Asn54 of the target, a DUF1797 family protein from Bacillaceae, lay on a strand where CDR-H1 and CDR-H3 of the starting antibody Fv converged. Further along that strand, Arg58 faced the light chain.

Target: MNQQEVKNILMNLQNKQYIESDITHTFSENNTAVFSVKYLKNDQTFEVIQIETNSLQRFDNVDSAVHCINNLIAK

Starting Fv: VH: QVQLQQSGAELVRPGTSVKMSCKAAGYTFTFYYMGWIKQRPGHGLEWIGDINPRNGKTNYNEKFKVKATLTADTSSVTAYMQLSSLTSEDSAIYYCTRVLALLNIYWGQGTLVTVSA VL: DIVMTQSPSSLAMSVGQKVTLSCKSSQSLQSSYPSDNNLAWYQQKPGQSPKMLVYFASTRASGVPDRFIGSGSGTDFTLTISSVQAEDLADYFCQQFLQRPPTFGAGTKLELK

Modelled complex:
């Protein structure tokens, strides 16, 4: 998945302002979920979750979140 | 909706062991660590440890490393904690929690353990 | 271990009053990148399990009323209840989530006058 595809996913999460529940996108490798991302509309914040380490990072802009995700994909 | 259903209260003798369960529902069990927390009146909340259900890897508070053993069974969607060599100091309410980044977002109802001679 | 100190230990308030609870850590809870304060607040009503109110010092958990306001940074944190309701009578705990073992304050008991 390239950088623009990641950005499109994140911008779509950001633009779904009429949905009540937070929507998460899960990224998988070899049928095993690796990380997920969601957007918290009230806080205007992306949360990036690494499943293996159970860690969470948050970002207040799409470009920072894209950078984090691209580093996770890059092996 | 996320639910954590814990096993019932235990009345046990000193020197014995007890094993309690935490059955999870409403989320993907392998996506989150399961944490365990002890609460005694006057001693607040103490983190015992957590387990990654996906691979069984555990992290223990050094205070509980000998006392507690954490396991998880993905087929039954249940986490377990065993407490060994019980003393009166182990009388407490024990909670399981669904954990993200050491945050305890969802809590079970608690299992009361009473250690009495 | 990071020591968490809460004050006051108890507080009696009337409905509608503003309440401020203090939580201090023995070391900074601020992470380097991204920079966030790794502090959470929990509410525990009598006979119930704790419930998370706030995380990252100031972010309200889902379904938590706007009257619960977390603030602070570094080592000094507050939870403010802007207009106390009867249902807010509970124990309140802060927790650091910067590192293992995560540690909790001893709590503040909020009572109705």
């Amino acid at each position: 998945m390239n950088q623009q595809e990641v950005k499109n996913i994140l911008m779509n999460l950001q633009n779904k302002q009429y949905i009540e529940s937070d929507i998460t996108h899960t990224f998988s490798e070899n049928n095993t979920a690796v990380f997920s991302v969601k957007y918290l509309k009230n806080d205007q914040t992306f949360e990036v979750i690494q499943i293996e380490t159970n860690s969470l990072q948050r970002f207040d802009n799409v470009d920072s979140a894209v950078h984090c995700i691209n580093n996770l994909i890059a092996k | 909706q996320v639910q954590l259903q814990q096993s019932g209260a235990e009345l046990v003798r000193p020197g014995t062991s007890v094993k309690m369960s935490c059955k999870a529902a409403g989320y993907t069990f392998t996506f989150y660590y399961m944490g365990w927390i002890k609460q005694r009146p006057g001693h607040g909340l103490e983190w015992i440890g957590d387990i990654n259900p996906r691979n069984g890897k555990t992290n223990y508070n050094e205070k509980f490393k000998v006392k507690a053993t954490l396991t998880a069974d993905t087929s039954s969607v249940t986490a377990y904690m065993q407490l060994s060599s019980l003393t009166s100091e182990d009388s407490a309410i024990y909670y399981c929690t669904r954990v993200l980044a050491l945050l305890n977002i969802y809590w079970g109802q608690g299992t009361l353990v009473t250690v009495s001679a | 271990d990071i020591v968490m100190t809460q004050s006051p230990s108890s507080l009696a308030m009337s409905v509608g009053q503003k309440v401020t609870l203090s939580c201090k850590s023995s070391q900074s809870l601020q992470s380097s990148y991204p920079s966030d304060n790794n502090l959470a607040w929990y509410q525990q009503k009598p006979g119930q399990s704790p419930k998370m109110l706030v995380y990252f010092a100031s972010t309200r958990a889902s379904g938590v009323p706007d009257r619960f306001i977390g603030s602070g940074s570094g080592t000094d944190f507050t939870l403010t209840i802007s207009s106390v309701q009867a249902e807010d009578l509970a124990d309140y705990f802060c927790q650091q989530f910067l590192q293992r073992p995560p540690t909790f304050g001893a709590g503040t008991k909020l009572e109705l006058k």

Binder residues are marked HC (heavy chain) or LC (light chain), and numbering is sequential along each chain. All structures and changes in binding described here were computational predictions, not observations. Each mutant was built from, and compared with, the best design so far.

The first mutant combined HC Tyr33Asn and HC Val99Ile. Tyr33 had rested against target Thr53 and Asn54 and hydrogen-bonded to the Glu52 backbone, while the Val99 backbone bonded to target Asn54. The modelled interaction got weaker. No reliable pose emerged, but losing the ring may have left the target surface poorly covered.

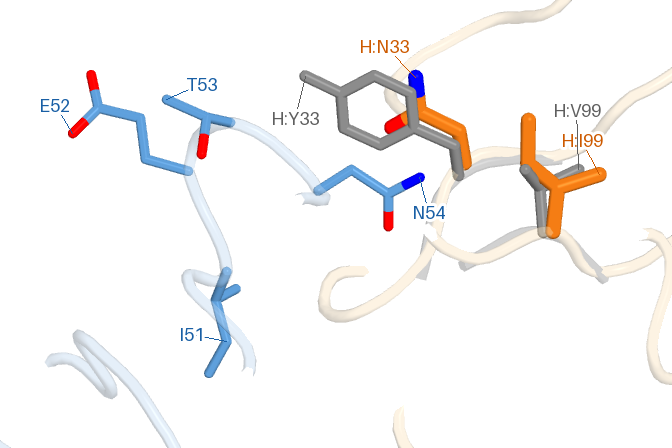
HC Tyr33Asn and Val99Ile near target Glu52, Thr53 and Asn54, with old side chains gray, new ones orange and target residues blue. Dashes in these pictures mark polar contacts in a single prediction; the text follows the consensus of the predictions, so the two can differ.

HC Phe31Tyr and LC Tyr55Phe added a hydroxyl to one ring and removed it from another. Phe31 had contacted target Thr26, Ala33 and Ile51, and the framework residue Tyr55 had hydrogen-bonded to target Glu47. The predicted effect was negative. The pose was uncertain, although phenylalanine could not have kept the bond to Glu47.

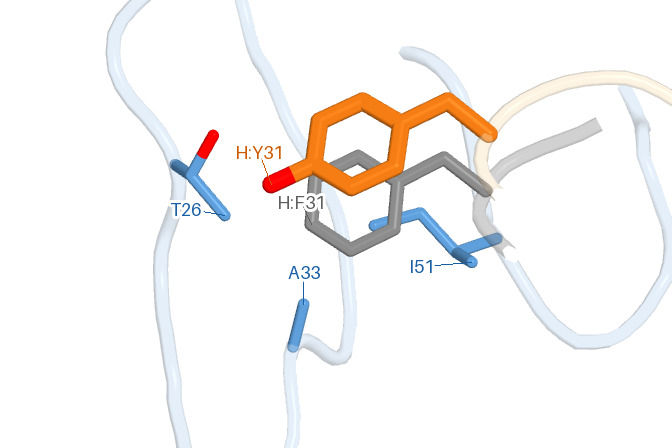
HC Phe31Tyr beside target Thr26, Ala33 and Ile51.

HC Arg54Asn came with LC Thr59Glu. Arg54 had lain against target Thr32 and bonded to the Ala33 backbone, and Thr59 had hydrogen-bonded to target Arg58. A much weaker modelled interaction resulted, with no dependable pose. Asparagine was perhaps too short to reach Ala33, and placing an acid near Arg58 did not rescue the pair.

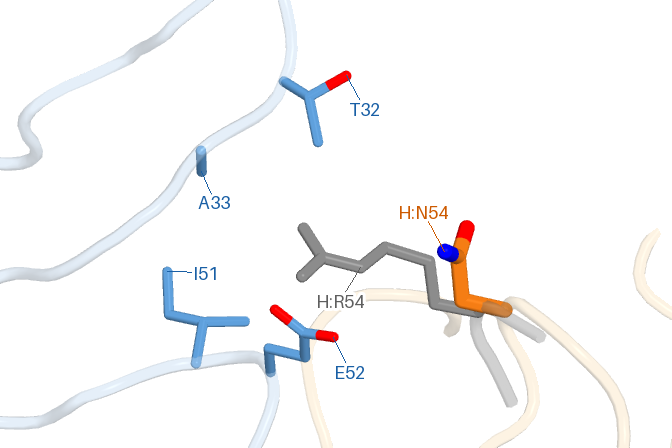
HC Arg54Asn, laid onto the earlier design's pose, near target Thr32 and Ala33.

HC Tyr33Asn and HC Arg54Asn were then combined, replacing the side chains that bonded to the backbone at target Glu52 and Ala33. The predicted effect was negative. The mutant could not be placed reliably, plausibly because two short amides offered less reach and surface.

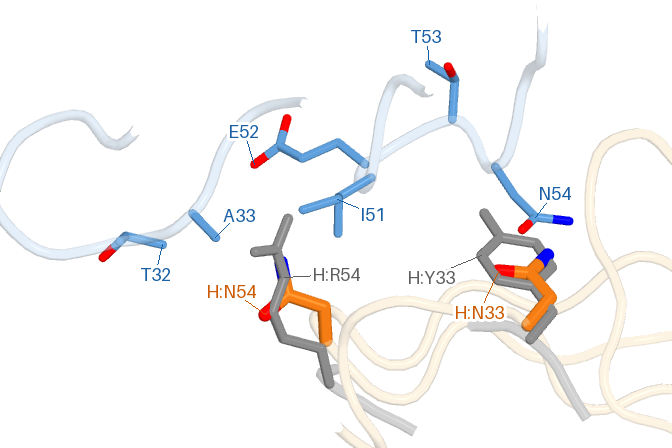
HC Tyr33Asn and Arg54Asn near target Ala33, Glu52, Thr53 and Asn54.

HC Arg54Leu and LC Thr59Ser altered the hydrogen-bond partners of target Ala33 and Arg58, respectively. The modelled interaction weakened, and the binding geometry was unresolved. Serine retained a hydroxyl whereas leucine had no polar group, making Arg54Leu the likelier cause.

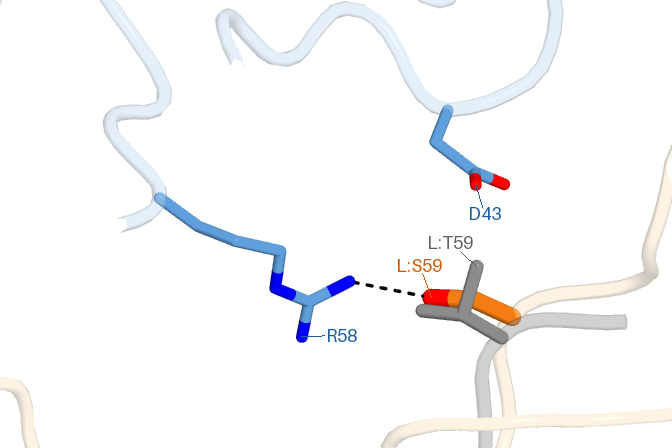
LC Thr59Ser near target Asp43 and Arg58.

HC Phe31Lys put a positive charge in place of the ring beside target Ala33 and Ile51, and HC Val99Gln changed a residue whose backbone bonded to target Asn54. The predicted effect was strongly negative. Without a trustworthy pose, the loss could not be traced to either mutation.

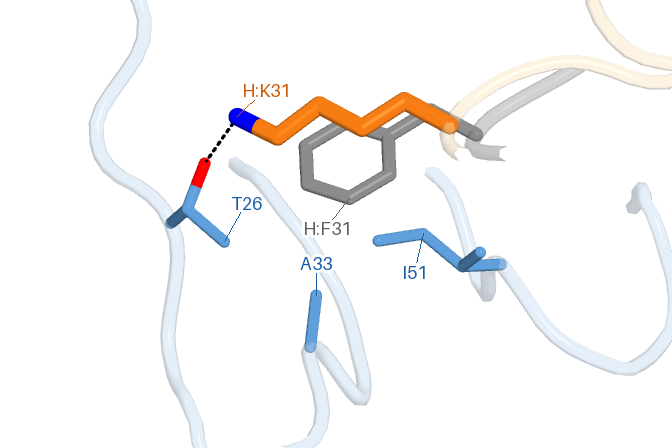
HC Phe31Lys beside target Thr26, Ala33 and Ile51.

HC Tyr33Phe and LC Tyr55Arg replaced the tyrosines that bonded to the target Glu52 backbone and to target Glu47. The modelled interaction got stronger, and this became the best design so far. Phe33 gave up the hydrogen bond but stayed against Thr53 and Asn54, while Arg55 formed a salt bridge with Glu47. LC Asp36 lost some close contact with target Arg58. The new charge pair probably helped, and the ring at HC 33 seemed to matter more than its hydroxyl.

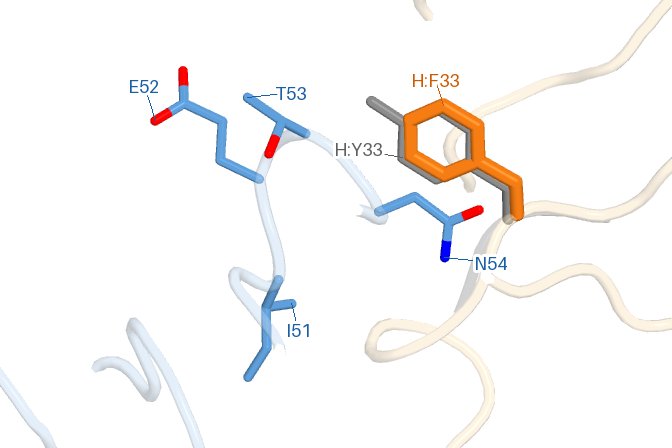
HC Tyr33Phe beside target Glu52, Thr53 and Asn54.

In the next mutant, HC Tyr32Glu accompanied LC Phe56Trp. Tyr32 had only grazed target Asn54, whereas Phe56 had leaned on target Leu56 and Arg58. The modelled interaction was essentially unchanged, and neither mutation was kept. Glu32 remained peripheral and Trp56 met the same partners, suggesting that the larger ring was tolerated but added little. Nearby heavy-chain contacts showed both gains and a loss.

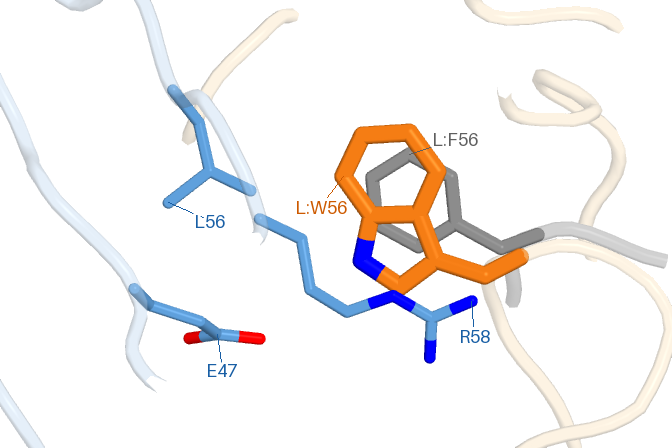
LC Phe56Trp near target Glu47, Leu56 and Arg58.

HC Thr30Ile changed a residue at the fringe of target Ile51, and HC Phe33His changed the ring covering target Thr53 and Asn54. The predicted effect was negative. Ile30 remained marginal, His33 kept Asn54 but lost Thr53, and HC Leu100 slipped away from Asn54. The smaller, more polar ring probably fitted this patch less well.

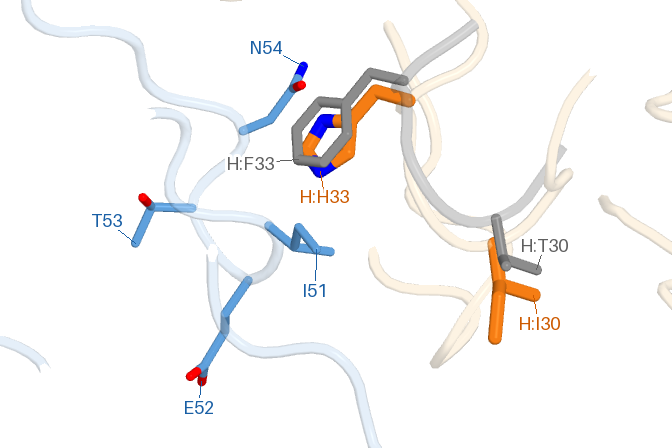
HC Phe33His and Thr30Ile near target Ile51, Thr53 and Asn54.

HC Phe31Tyr was next paired with HC Leu100His. Phe31 had touched target Ala33 and Ile51, and Leu100 had nestled among target Ile49, Asn54 and Leu56. The modelled interaction became far weaker. No pose was convincing, but a polar ring may have been a poor match for the aliphatic Ile49 and Leu56.

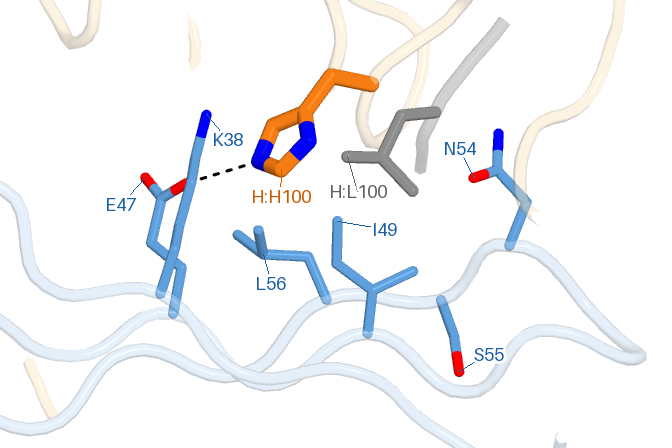
HC Leu100His near target Ile49, Asn54 and Leu56.

HC Phe33Asn removed the ring over target Thr53 and Asn54, while LC Arg55Tyr reverted the residue paired with target Glu47. A large negative effect was predicted. The pose was unreliable, and giving up both the ring and the salt bridge probably contributed.

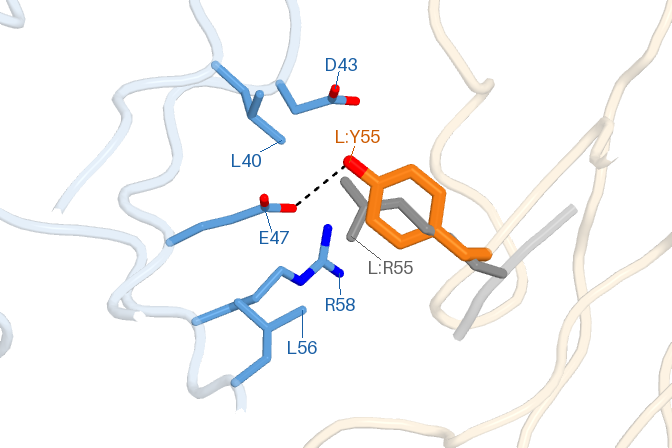
LC Arg55Tyr near target Asp43, Glu47 and Arg58.

HC Leu100Tyr was also combined with LC Arg55Tyr, changing the contacts with target Ile49, Asn54 and Leu56 and the salt bridge to Glu47. The modelled interaction weakened sharply, and no firm placement was found. Like histidine, tyrosine may have suited the leucine's niche poorly, though the reversion confounded that reading.

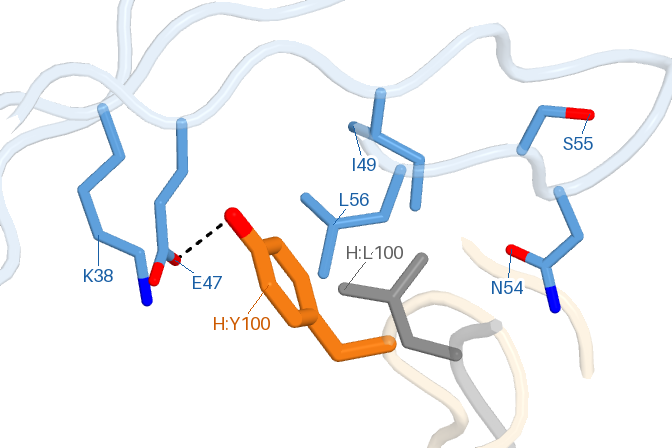
HC Leu100Tyr near target Ile49, Asn54 and Leu56.

HC Val99Ile and LC Arg55Tyr altered a backbone partner of target Asn54 and the charged partner of target Glu47. The predicted effect was negative. Ile99 preserved the backbone bond, and Tyr55 made only a hydrogen bond to Glu47. Added packing at target Glu52, Leu56 and Arg58 did not compensate, pointing to the lost salt bridge as the likely cost.

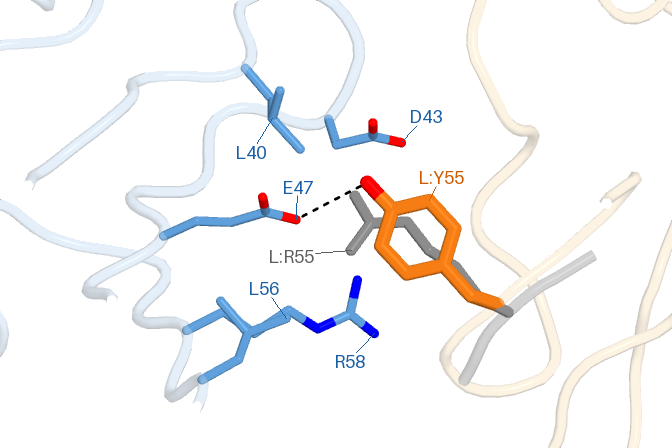
LC Arg55Tyr beside target Glu47, with Asp43 and Arg58 nearby.

HC Phe31Glu and LC Thr59Ser replaced the ring against target Ala33 and Ile51 and the threonine bonded to target Arg58. The modelled interaction strengthened, and both mutations were carried forward. Glu31 touched the same residues and Ser59 kept the hydrogen bond, so the contacts did not explain the gain. An aromatic ring was apparently dispensable at HC 31.

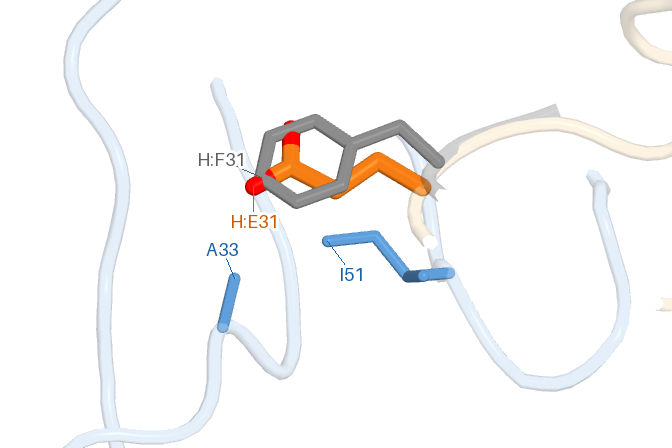
HC Phe31Glu beside target Ala33 and Ile51.

LC Pro34Val and LC Asp36Ser both fell in CDR-L1, where Pro34 had contacted target Gln57 and Phe59 and Asp36 had formed a salt bridge with target Arg58. A weaker modelled interaction followed. Val34 touched Arg58 instead, Ser36 only brushed it, and LC Ser59 lost its hydrogen bond there. Removing the charge and the rigid proline probably loosened the hold on Arg58.

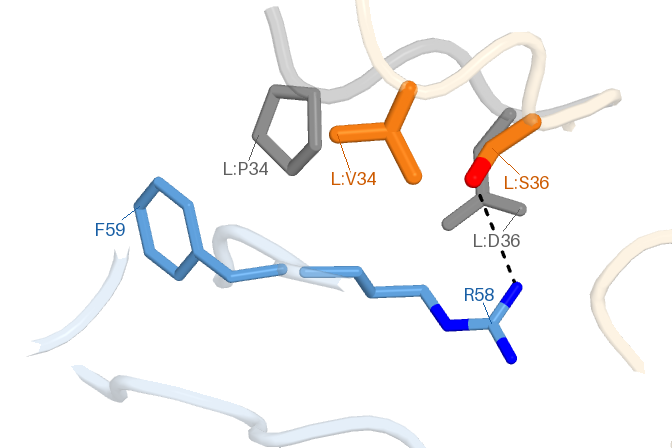
LC Pro34Val and Asp36Ser near target Arg58 and Phe59, with the old binder laid onto the new pose.

HC Ala101Asn and HC Ile105Glu both lay in CDR-H3. Ala101 had made a backbone-to-backbone hydrogen bond with target Asn54 and touched target Leu56, whereas Ile105 had no lasting target contact. The predicted effect was positive, and both were kept. Asn101 retained those contacts and added a further backbone bond to Asn54, packing against Ser55 and a hydrogen bond to the Leu56 backbone. Glu105 stayed clear of the target, so the amide's fit to the strand was the likelier, though unisolated, cause.

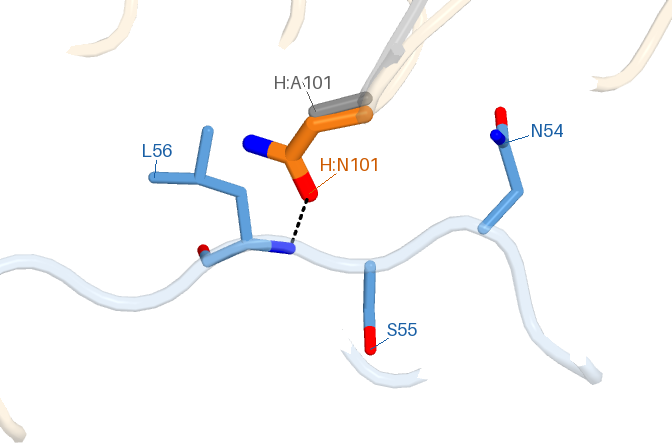
HC Ala101Asn beside target Asn54, Ser55 and Leu56.

The best design overall carried HC Phe31Glu, Tyr33Phe, Ala101Asn and Ile105Glu, with LC Tyr55Arg and Thr59Ser. Its modelled interaction was far stronger than that of the starting Fv, although its interface was predicted with only moderate confidence.

Final Fv: VH: QVQLQQSGAELVRPGTSVKMSCKAAGYTFTEYFMGWIKQRPGHGLEWIGDINPRNGKTNYNEKFKVKATLTADTSSVTAYMQLSSLTSEDSAIYYCTRVLNLLNEYWGQGTLVTVSA VL: DIVMTQSPSSLAMSVGQKVTLSCKSSQSLQSSYPSDNNLAWYQQKPGQSPKMLVRFASSRASGVPDRFIGSGSGTDFTLTISSVQAEDLADYFCQQFLQRPPTFGAGTKLELK

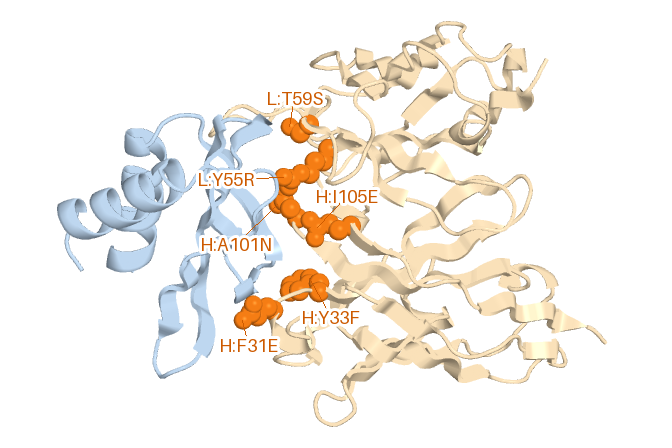
The final complex, with the target pale blue, the binder pale orange and side chains differing from the start as orange spheres.

For this target, the predictions favored a heavy chain that followed the Asn54 strand: backbone hydrogen bonds from HC 99 and 101, an amide at HC 101 reaching the target Leu56 backbone, leucine at HC 100 against target Ile49 and Leu56, and phenylalanine at HC 33 over target Thr53 and Asn54. HC Asn52 and Arg54 held the target backbone at Glu52 and Ala33, and HC 31 accepted glutamate. In the light chain, they favored arginine at LC 55 opposite target Glu47, and LC Asp36, a ring at LC 56 and a small hydroxyl side chain at LC 59 around target Arg58, supported by LC Pro34. They argued against small polar residues at HC 33, polar rings at HC 100, shorter neutral residues at HC 54 and the loss of either salt bridge, with the caveat that every mutation was tested in a pair.